The binder covers a stretch of helix and the loop that follows it, near the C-terminus of a DUF1876 domain-containing protein from Actinomycetes. The helix presents several acidic side chains, while the loop offers proline and histidine rings for packing. The binder is a nanobody, and both chains are numbered sequentially, without an antibody numbering scheme. Every structure and outcome is a computed prediction, and none has been confirmed by experiment.

Target sequence: MPTVGWHIEVEFKEDERDVNTAAALLLRLPDGTELRARGQAKRNPADPAQPRIGEEIAAARALSDLVHQLLDKAASEIEAVTHRPAHLRT

Starting nanobody: QVQLVESGGGVVQPGRSLRLSCAASGFTFSDYRIGWYRQAPGKQRELVASIGSRGKFINYADSVKGRFTISRDNSKNTMYLQMNSLKPEDTAVYYCATGGATDYYSGGYAHWGQGTQVTVSS

In silico complex, binder last:
């Protein structure tokens, strides 16, 4: 039985002061669709700089965006088949 | 509770334009796919256009492609339908609708607005 898998690419961009962290996700689906999701984290400048925390928060927010995009895509395909409004929840 | 209220319908001549609005409340609008459906007398309700929660994954009925544009403004909890080049065949009651929340793809039921009448006649 073949295994089917997906790959998500994650890229971070951080400013020099480590105040803003942006995460960008790319998921290429087998049907050729590319889903691009983004997340950001902003550190209070008064707090100590911790680059890994910004990355974790930004990535989590980008993943949340990707979840909504996947469910919305699936819902649109369900709608095309059933001809009824569809919503898929987490 | 979930409320969807359509506005902007009216009587117009062929070739003219109308803009419908759907005001939503009672749920997290920015999480839901939403769409416009229409029903002419004696006909089944049909999808006109639908739009994903992030403004992507847009569907249009073939009969309206190129003439109608769906959009949404999540900051205002509002969906729109710009209807250009209206034809008599577009005469119908237009409803906004969203799916009921479910954790599997075949479940749930829809929430519907009360509808707004669009009449295109000479």
């Amino acid at each position: 039985m073949p295994t089917v898998g997906w790959h998500i690419e994650v890229e971070f961009k951080e400013d020099e002061r480590d105040v803003n962290t942006a995460a960008a996700l790319l998921l290429r689906l087998p049907d050729g669709t590319e889903l691009r999701a983004r997340g950001q984290a902003k550190r209070n400048p008064a707090d100590p700089a911790q680059p890994r925390i910004g990355e974790e928060i930004a990535a989590a927010r980008a993943l949340s965006d990707l979840v909504h995009q996947l469910l919305d895509k699936a819902a649109s395909e369900i709608e095309a088949v059933t001809h009824r409004p569809a919503h898929l929840r987490t | 509770q979930v409320q969807l209220v359509e506005s902007g319908g009216g009587v117009v001549q062929p070739g003219r334009s109308l803009r419908l609005s759907c005001a939503a409340s009672g749920f997290t609008f920015s999480d839901y796919r939403i769409g416009w459906y229409r029903q002419a007398p004696g006909k089944q309700r049909e999808l006109v256009a639908s739009i994903g929660s992030r403004g992507k994954f847009i569907n249009y009925a073939d009969s309206v492609k190129g003439r109608f544009t769906i959009s949404r403004d999540n900051s205002k909890n509002t969906m729109y339908l710009q209807m250009n080049s209206l034809k008599p065949e577009d005469t119908a009651v237009y409803y906004c609708a969203t799916g009921g929340a479910t954790d599997y793809y075949s479940g749930g039921y829809a929430h519907w607005g009360q509808g707004t009448q669009v009449t295109v006649s000479s």

In the starting model, R33 of the binder's CDR1 forms salt bridges with target D72 and E79, and CDR2 lies along the same helix. CDR3 and the framework residues Y37 and W112 meet the target loop. Each step mutates the incumbent, meaning the best design so far, and is compared with it. Mutations always belong to the binder.

The first step, G52H/Y105I/A110E, ranks worse than the starting design. Beforehand, G52 in CDR2 grazes target D72, while in CDR3 Y105 brushes target I78 and L88 and A110 rests on target P85. The variant cannot be placed reliably, so its contacts are unknown. A charged glutamate may suit the nonpolar proline ring poorly, but its effect cannot be separated from the others.

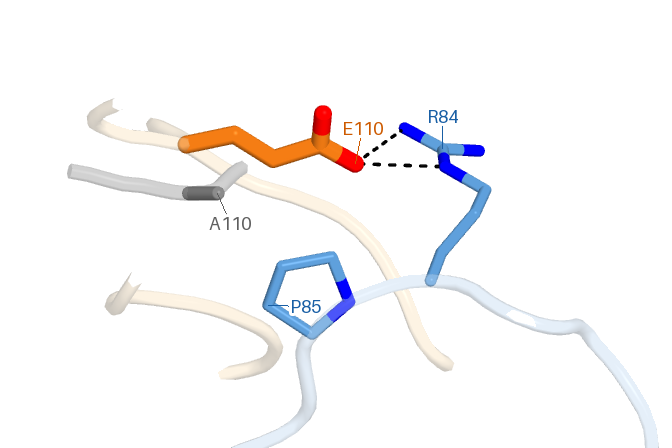
A110E beside target R84 and P85, with the old side chain in gray, the new one in orange and target residues in blue. In every panel, a dashed line is a polar contact in that particular model; a bond that most other predictions lack is treated as absent in the text.

With G52N/A101V/Y105G, predicted affinity decreases. These mutations add a side chain near target D72, enlarge the CDR3 alanine that lies against target R89, and remove the ring near target I78 and L88. Crowding or a looser CDR3 could be responsible, although there is no dependable model of the complex to show either.

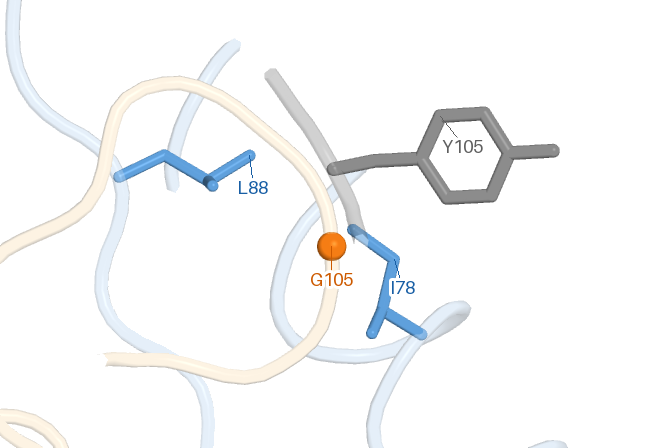
Y105G with target I78 and L88.

R33H/F57Y comes out behind in the prediction. Histidine is shorter than arginine and mostly neutral, so it is unlikely to reproduce the salt bridges to target D72 and E79. In CDR2, tyrosine adds a hydroxyl to a ring nestled among target L35, Q69, D72 and K73. The new arrangement is uncertain, and either change may contribute.

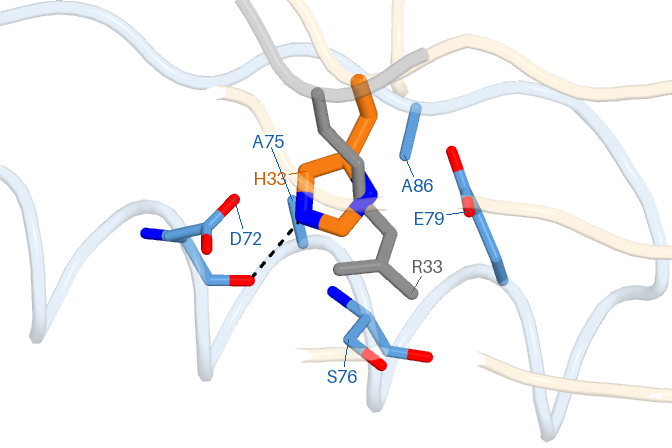
R33H with target D72, A75, S76 and E79.

Computed binding goes down for R33S/G52N. Serine has neither the reach nor the charge with which R33 engages the target's acids, and asparagine adds bulk where glycine only skims target D72. Lost charge pairing is a reasonable inference, though the variant's position on the target is unresolved.

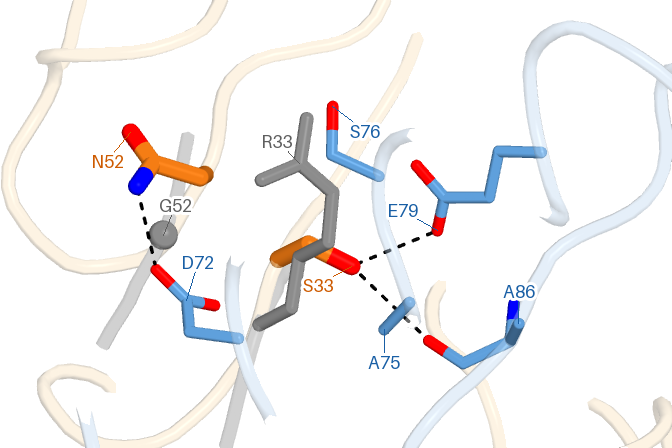
R33S/G52N near target D72, S76 and E79.

Y32A/R54Y/D103T ranks worse than the incumbent. It removes the CDR1 ring that leans on target H87, replaces the CDR2 arginine paired with target D65, and alters a CDR3 residue at the fringe of target R89. No trustworthy geometry emerges, and the cost could lie on the helix, the loop or both.

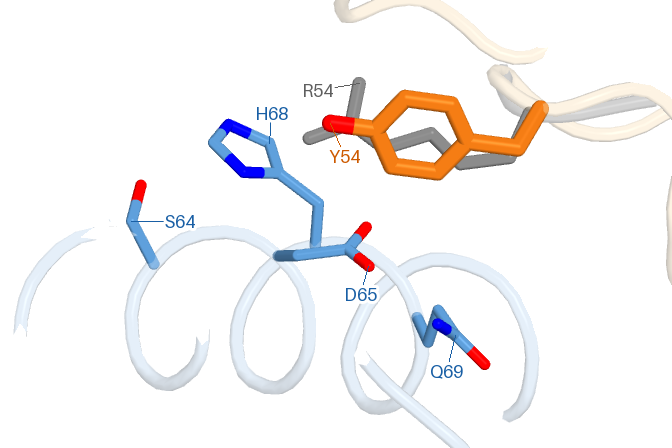
R54Y, with the variant laid onto the earlier design's pose, beside target S64, D65, H68 and Q69.

For Y32N/R33H/F57Y, predicted affinity falls. This step repeats an earlier pair and also puts a small amide in place of the ring against target H87. The prediction again settles on no clear binding mode, and the absence of arginine between target D72 and E79 remains a plausible cause.

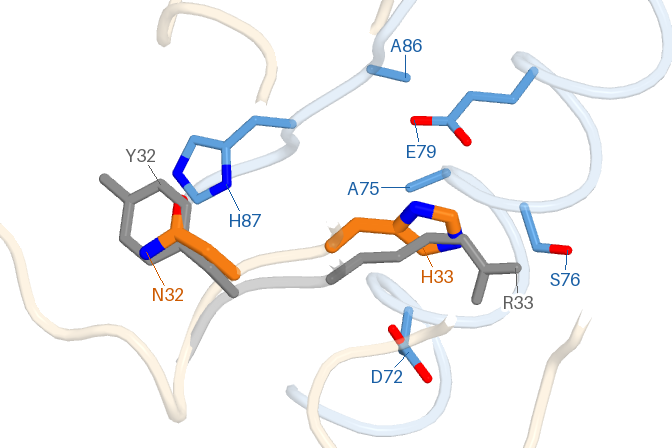
Y32N/R33H with target D72, E79 and H87.

G52S/R54Y/N59R, all within CDR2, comes out behind in the prediction. In the incumbent, G52 and N59 make only glancing contact with the helix, whereas R54 pairs with target D65 and lies against target H68. Tyrosine cannot form that salt bridge. Whether the new R59 reaches target E79 is unknown, because the complex is too uncertain to read.

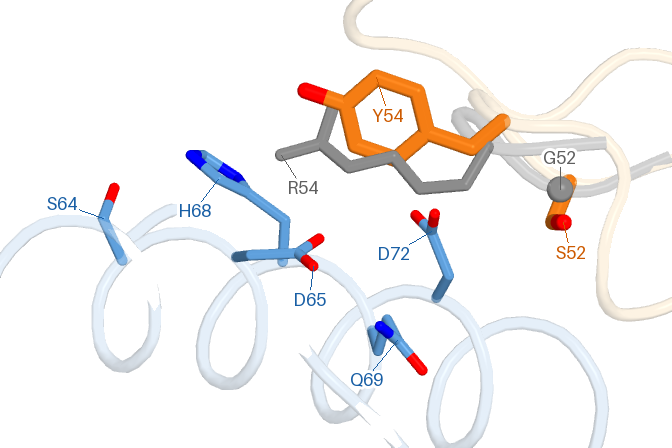
G52S/R54Y with target D65, H68, Q69 and D72.

When R54Y/K56Y is introduced, computed binding goes down. Bulky neutral rings replace the flexible cations that supplied a salt bridge to target D65 and a hydrogen bond to target Q69. The rings cannot be located with confidence. Every variant carrying R54Y has fallen behind, which suggests a preference for positive charge there, although the mutation has always had company.

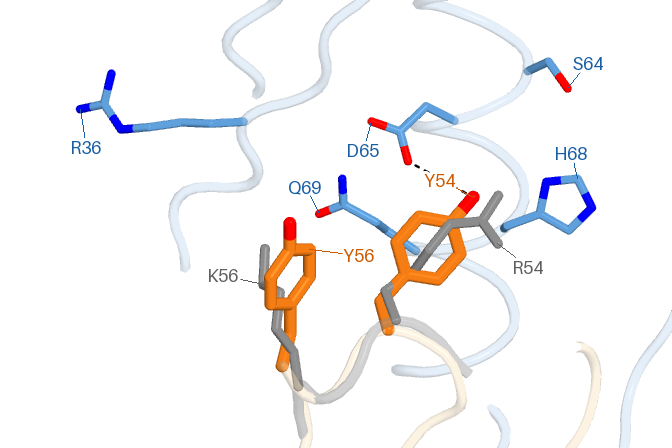
R54Y/K56Y with target R36, D65, H68 and Q69.

Y32E/A101G ranks worse. The original tyrosine and alanine sit against target H87 and R89, respectively, and the mutations take away the aromatic ring and the methyl group. Less packing surface for the target loop may explain the result, but the model offers no reliable new contacts.

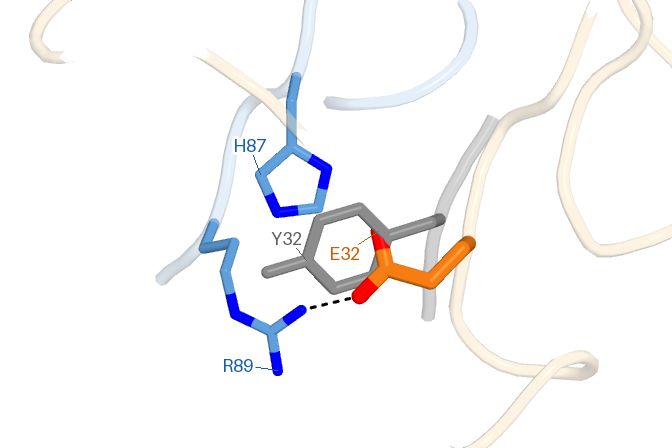
Y32E with target H87 and R89.

Predicted affinity decreases with Y32F/F57G/A101D. Phenylalanine retains a ring for target H87, and aspartate could in principle pair with target R89, but glycine deletes the whole side chain that covered target L35 and the adjacent helix. That deletion is a likely liability, though the variant is not placed well enough to confirm it. The starting design remains the incumbent.

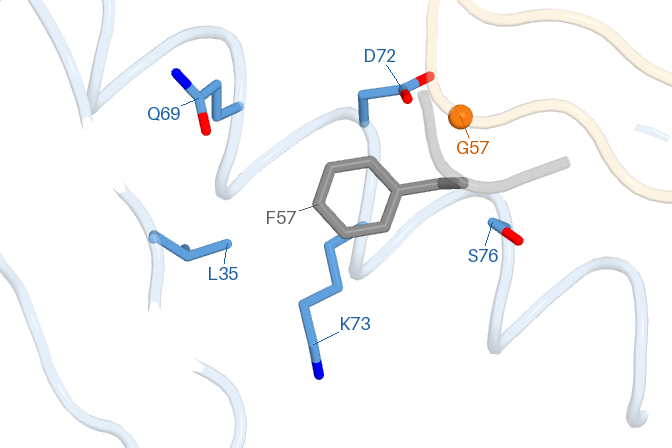
F57G with target L35, Q69, D72, K73 and S76.

S53T/R54K/K56Q, in CDR2, comes out far ahead in the prediction. T53 keeps serine's backbone hydrogen bond to target D72 and adds a side-chain bond to it. K54 preserves the salt bridge with target D65, while giving up arginine's contact with target H68. Q56 donates a hydrogen bond to target D72, whereas lysine bonded to target Q69. Farther away, framework Y37 and L47 gain contact with target H83, including a backbone hydrogen bond involving L47.

Fuller hydrogen bonding around the target aspartate, with the neighbouring charge pair intact, may seat the whole nanobody better. The credit belongs to the mutations as a set, and all three are carried forward in the new incumbent.

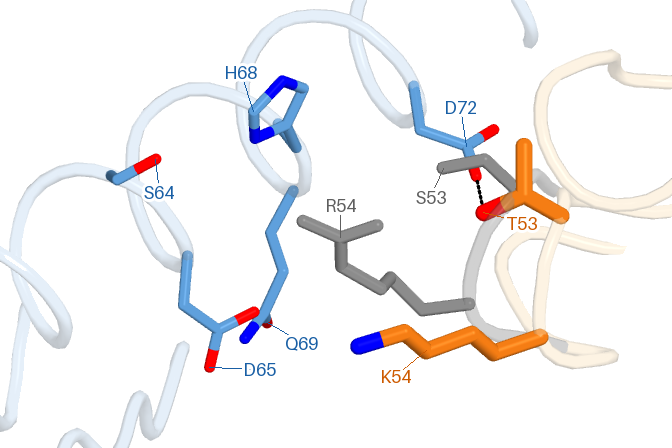
S53T/R54K with target D65, H68, Q69 and D72.

Against this incumbent, R33N/T98V ranks far worse. N33 makes a hydrogen bond to the backbone of target D72 in place of arginine's salt bridges and its packing along the helix. Binder Q56 also loses its bond to D72. New contacts, from binder T53 to target D72 and from binder F57 and N59 to target S76, evidently do not compensate. CDR3 position 98 stays marginal to target P85, so the loss of arginine is the likelier cause.

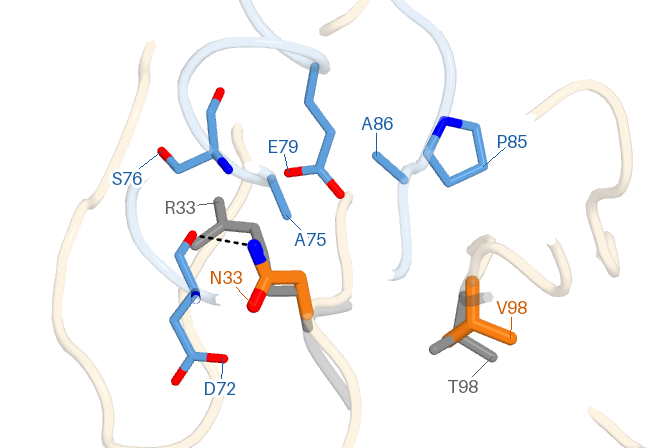
R33N/T98V with target D72, S76, E79 and P85.

R33N/Q56Y sends computed binding down sharply. N33 again reaches only the backbone of target D72, and Y56 exchanges glutamine's hydrogen bond to that residue for packing against target Q69. Binder T53 and N59 pick up contacts with the helix. A large loss with different partner mutations strengthens the inference that a short neutral amide cannot stand in for R33.

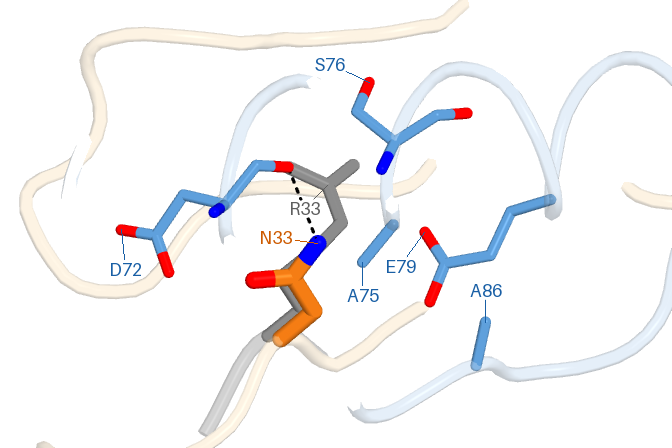
R33N with target D72, A75, S76 and E79.

F57Y/N59Y comes out behind in the prediction. Y57 keeps the packing of phenylalanine and adds a hydrogen bond to target Q69 and a backbone bond to target S76. Y59, however, trades asparagine's bond to the backbone of S76 for contact with target A80, and binder T53 loses its side-chain bond to target D72. The displaced bonds may be worth more than the added ones, since exposed polar groups already bond well to water.

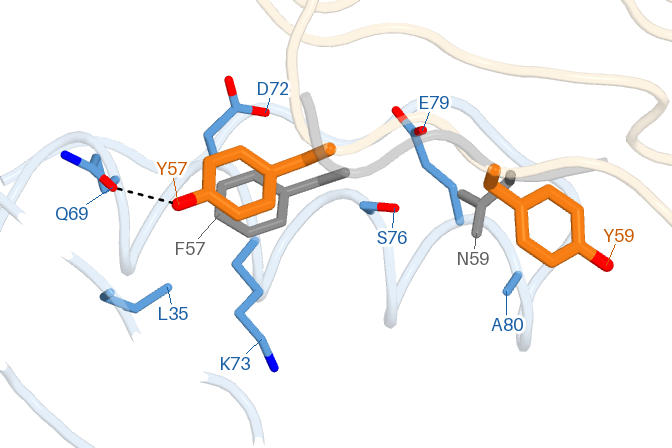
F57Y/N59Y with target L35, Q69, D72, S76 and A80.

With Y32L/R33Y/N59H, predicted affinity decreases greatly. The step alters the ring on target H87, the arginine spanning target D72 and E79, and the asparagine bonded to target S76. No credible pose remains to inspect, but tyrosine offers length without positive charge, which probably serves the acids poorly.

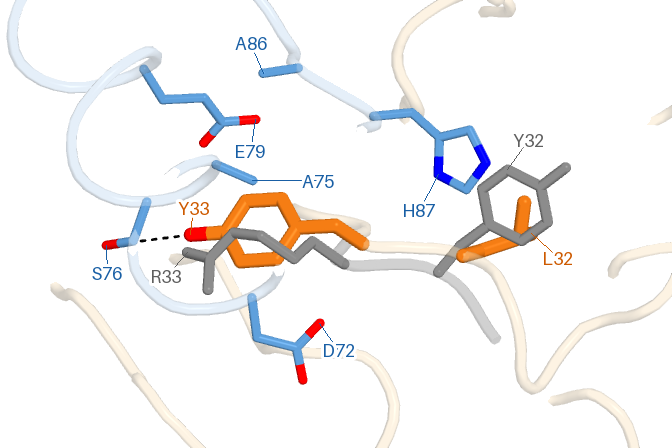
Y32L/R33Y with target D72, E79, A86 and H87.

D31S/R33K, in CDR1, ranks far worse. D31 has only a slight contact with target H87, so suspicion falls on the exchange at position 33. Lysine keeps the charge but lacks the broad guanidinium group that can hydrogen bond in several directions, here toward target D72 and E79. Charge alone may therefore be insufficient, although the variant's geometry is undetermined and D31S could contribute.

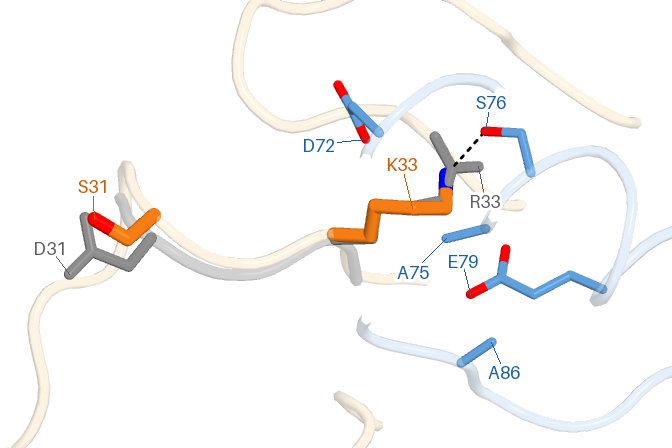
D31S/R33K with target D72, A75, S76 and E79.

Computed binding goes up with S106G/Y109D, and both mutations are kept. Neither CDR3 position makes a persistent contact with the target before or after, so the contacts do not explain the gain. An indirect effect on the shape or flexibility of CDR3 is possible.

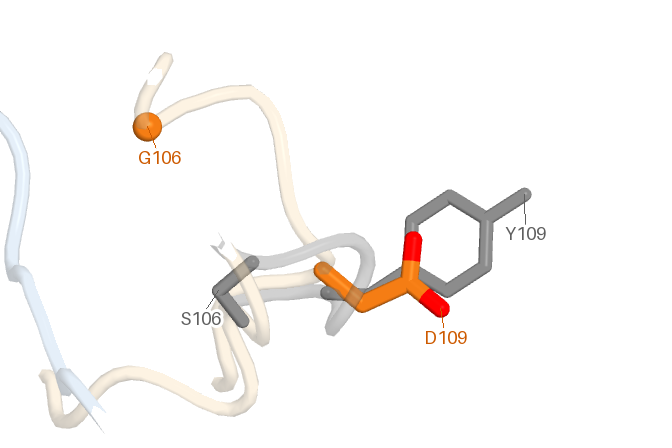
S106G/Y109D, with the old binder laid onto the new pose and no target residue near enough to be drawn.

The best design overall carries S53T/R54K/K56Q/S106G/Y109D. It ranks far better than the start, and its interface is predicted with moderate confidence.

Final nanobody: QVQLVESGGGVVQPGRSLRLSCAASGFTFSDYRIGWYRQAPGKQRELVASIGTKGQFINYADSVKGRFTISRDNSKNTMYLQMNSLKPEDTAVYYCATGGATDYYGGGDAHWGQGTQVTVSS

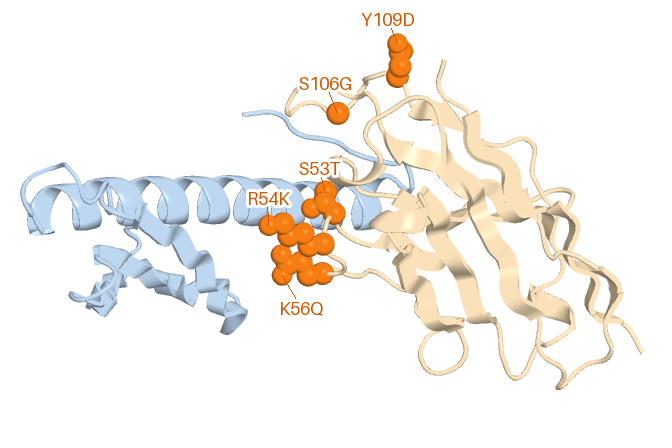
The whole final complex, with the target in pale blue, the binder in pale orange and side chains that differ from the start as orange spheres.

The predictions favor a binder that meets this target's acidic helix with well-placed cations and hydrogen-bond donors. Arginine at binder position 33 spans target D72 and E79, supported by threonine at 53 on D72 and serine at 50 on E79. A cation at 54 pairs with target D65, phenylalanine at 57 covers target L35 and the adjoining helix, and asparagine at 59 bonds to the backbone of target S76. Glutamine at 56 belongs to the favored set, although its bond to D72 is not evident in the final model. The target loop is met mainly by packing, with binder Y32 on H87, binder Y37 and L47 on H83, and binder Y37, A97, A110 and W112 around P85.

Because mutations were always combined, the cautions are inferences. The predictions most consistently disfavor replacing R33, even with lysine. They also weigh against variants that put tyrosine at 54 or 56, add a side chain at 52, or replace Y32, F57, N59 or A101. At the helix, they favor modest polar substitutions that add hydrogen bonds to target D72 while leaving the salt bridges and aromatic packing in place.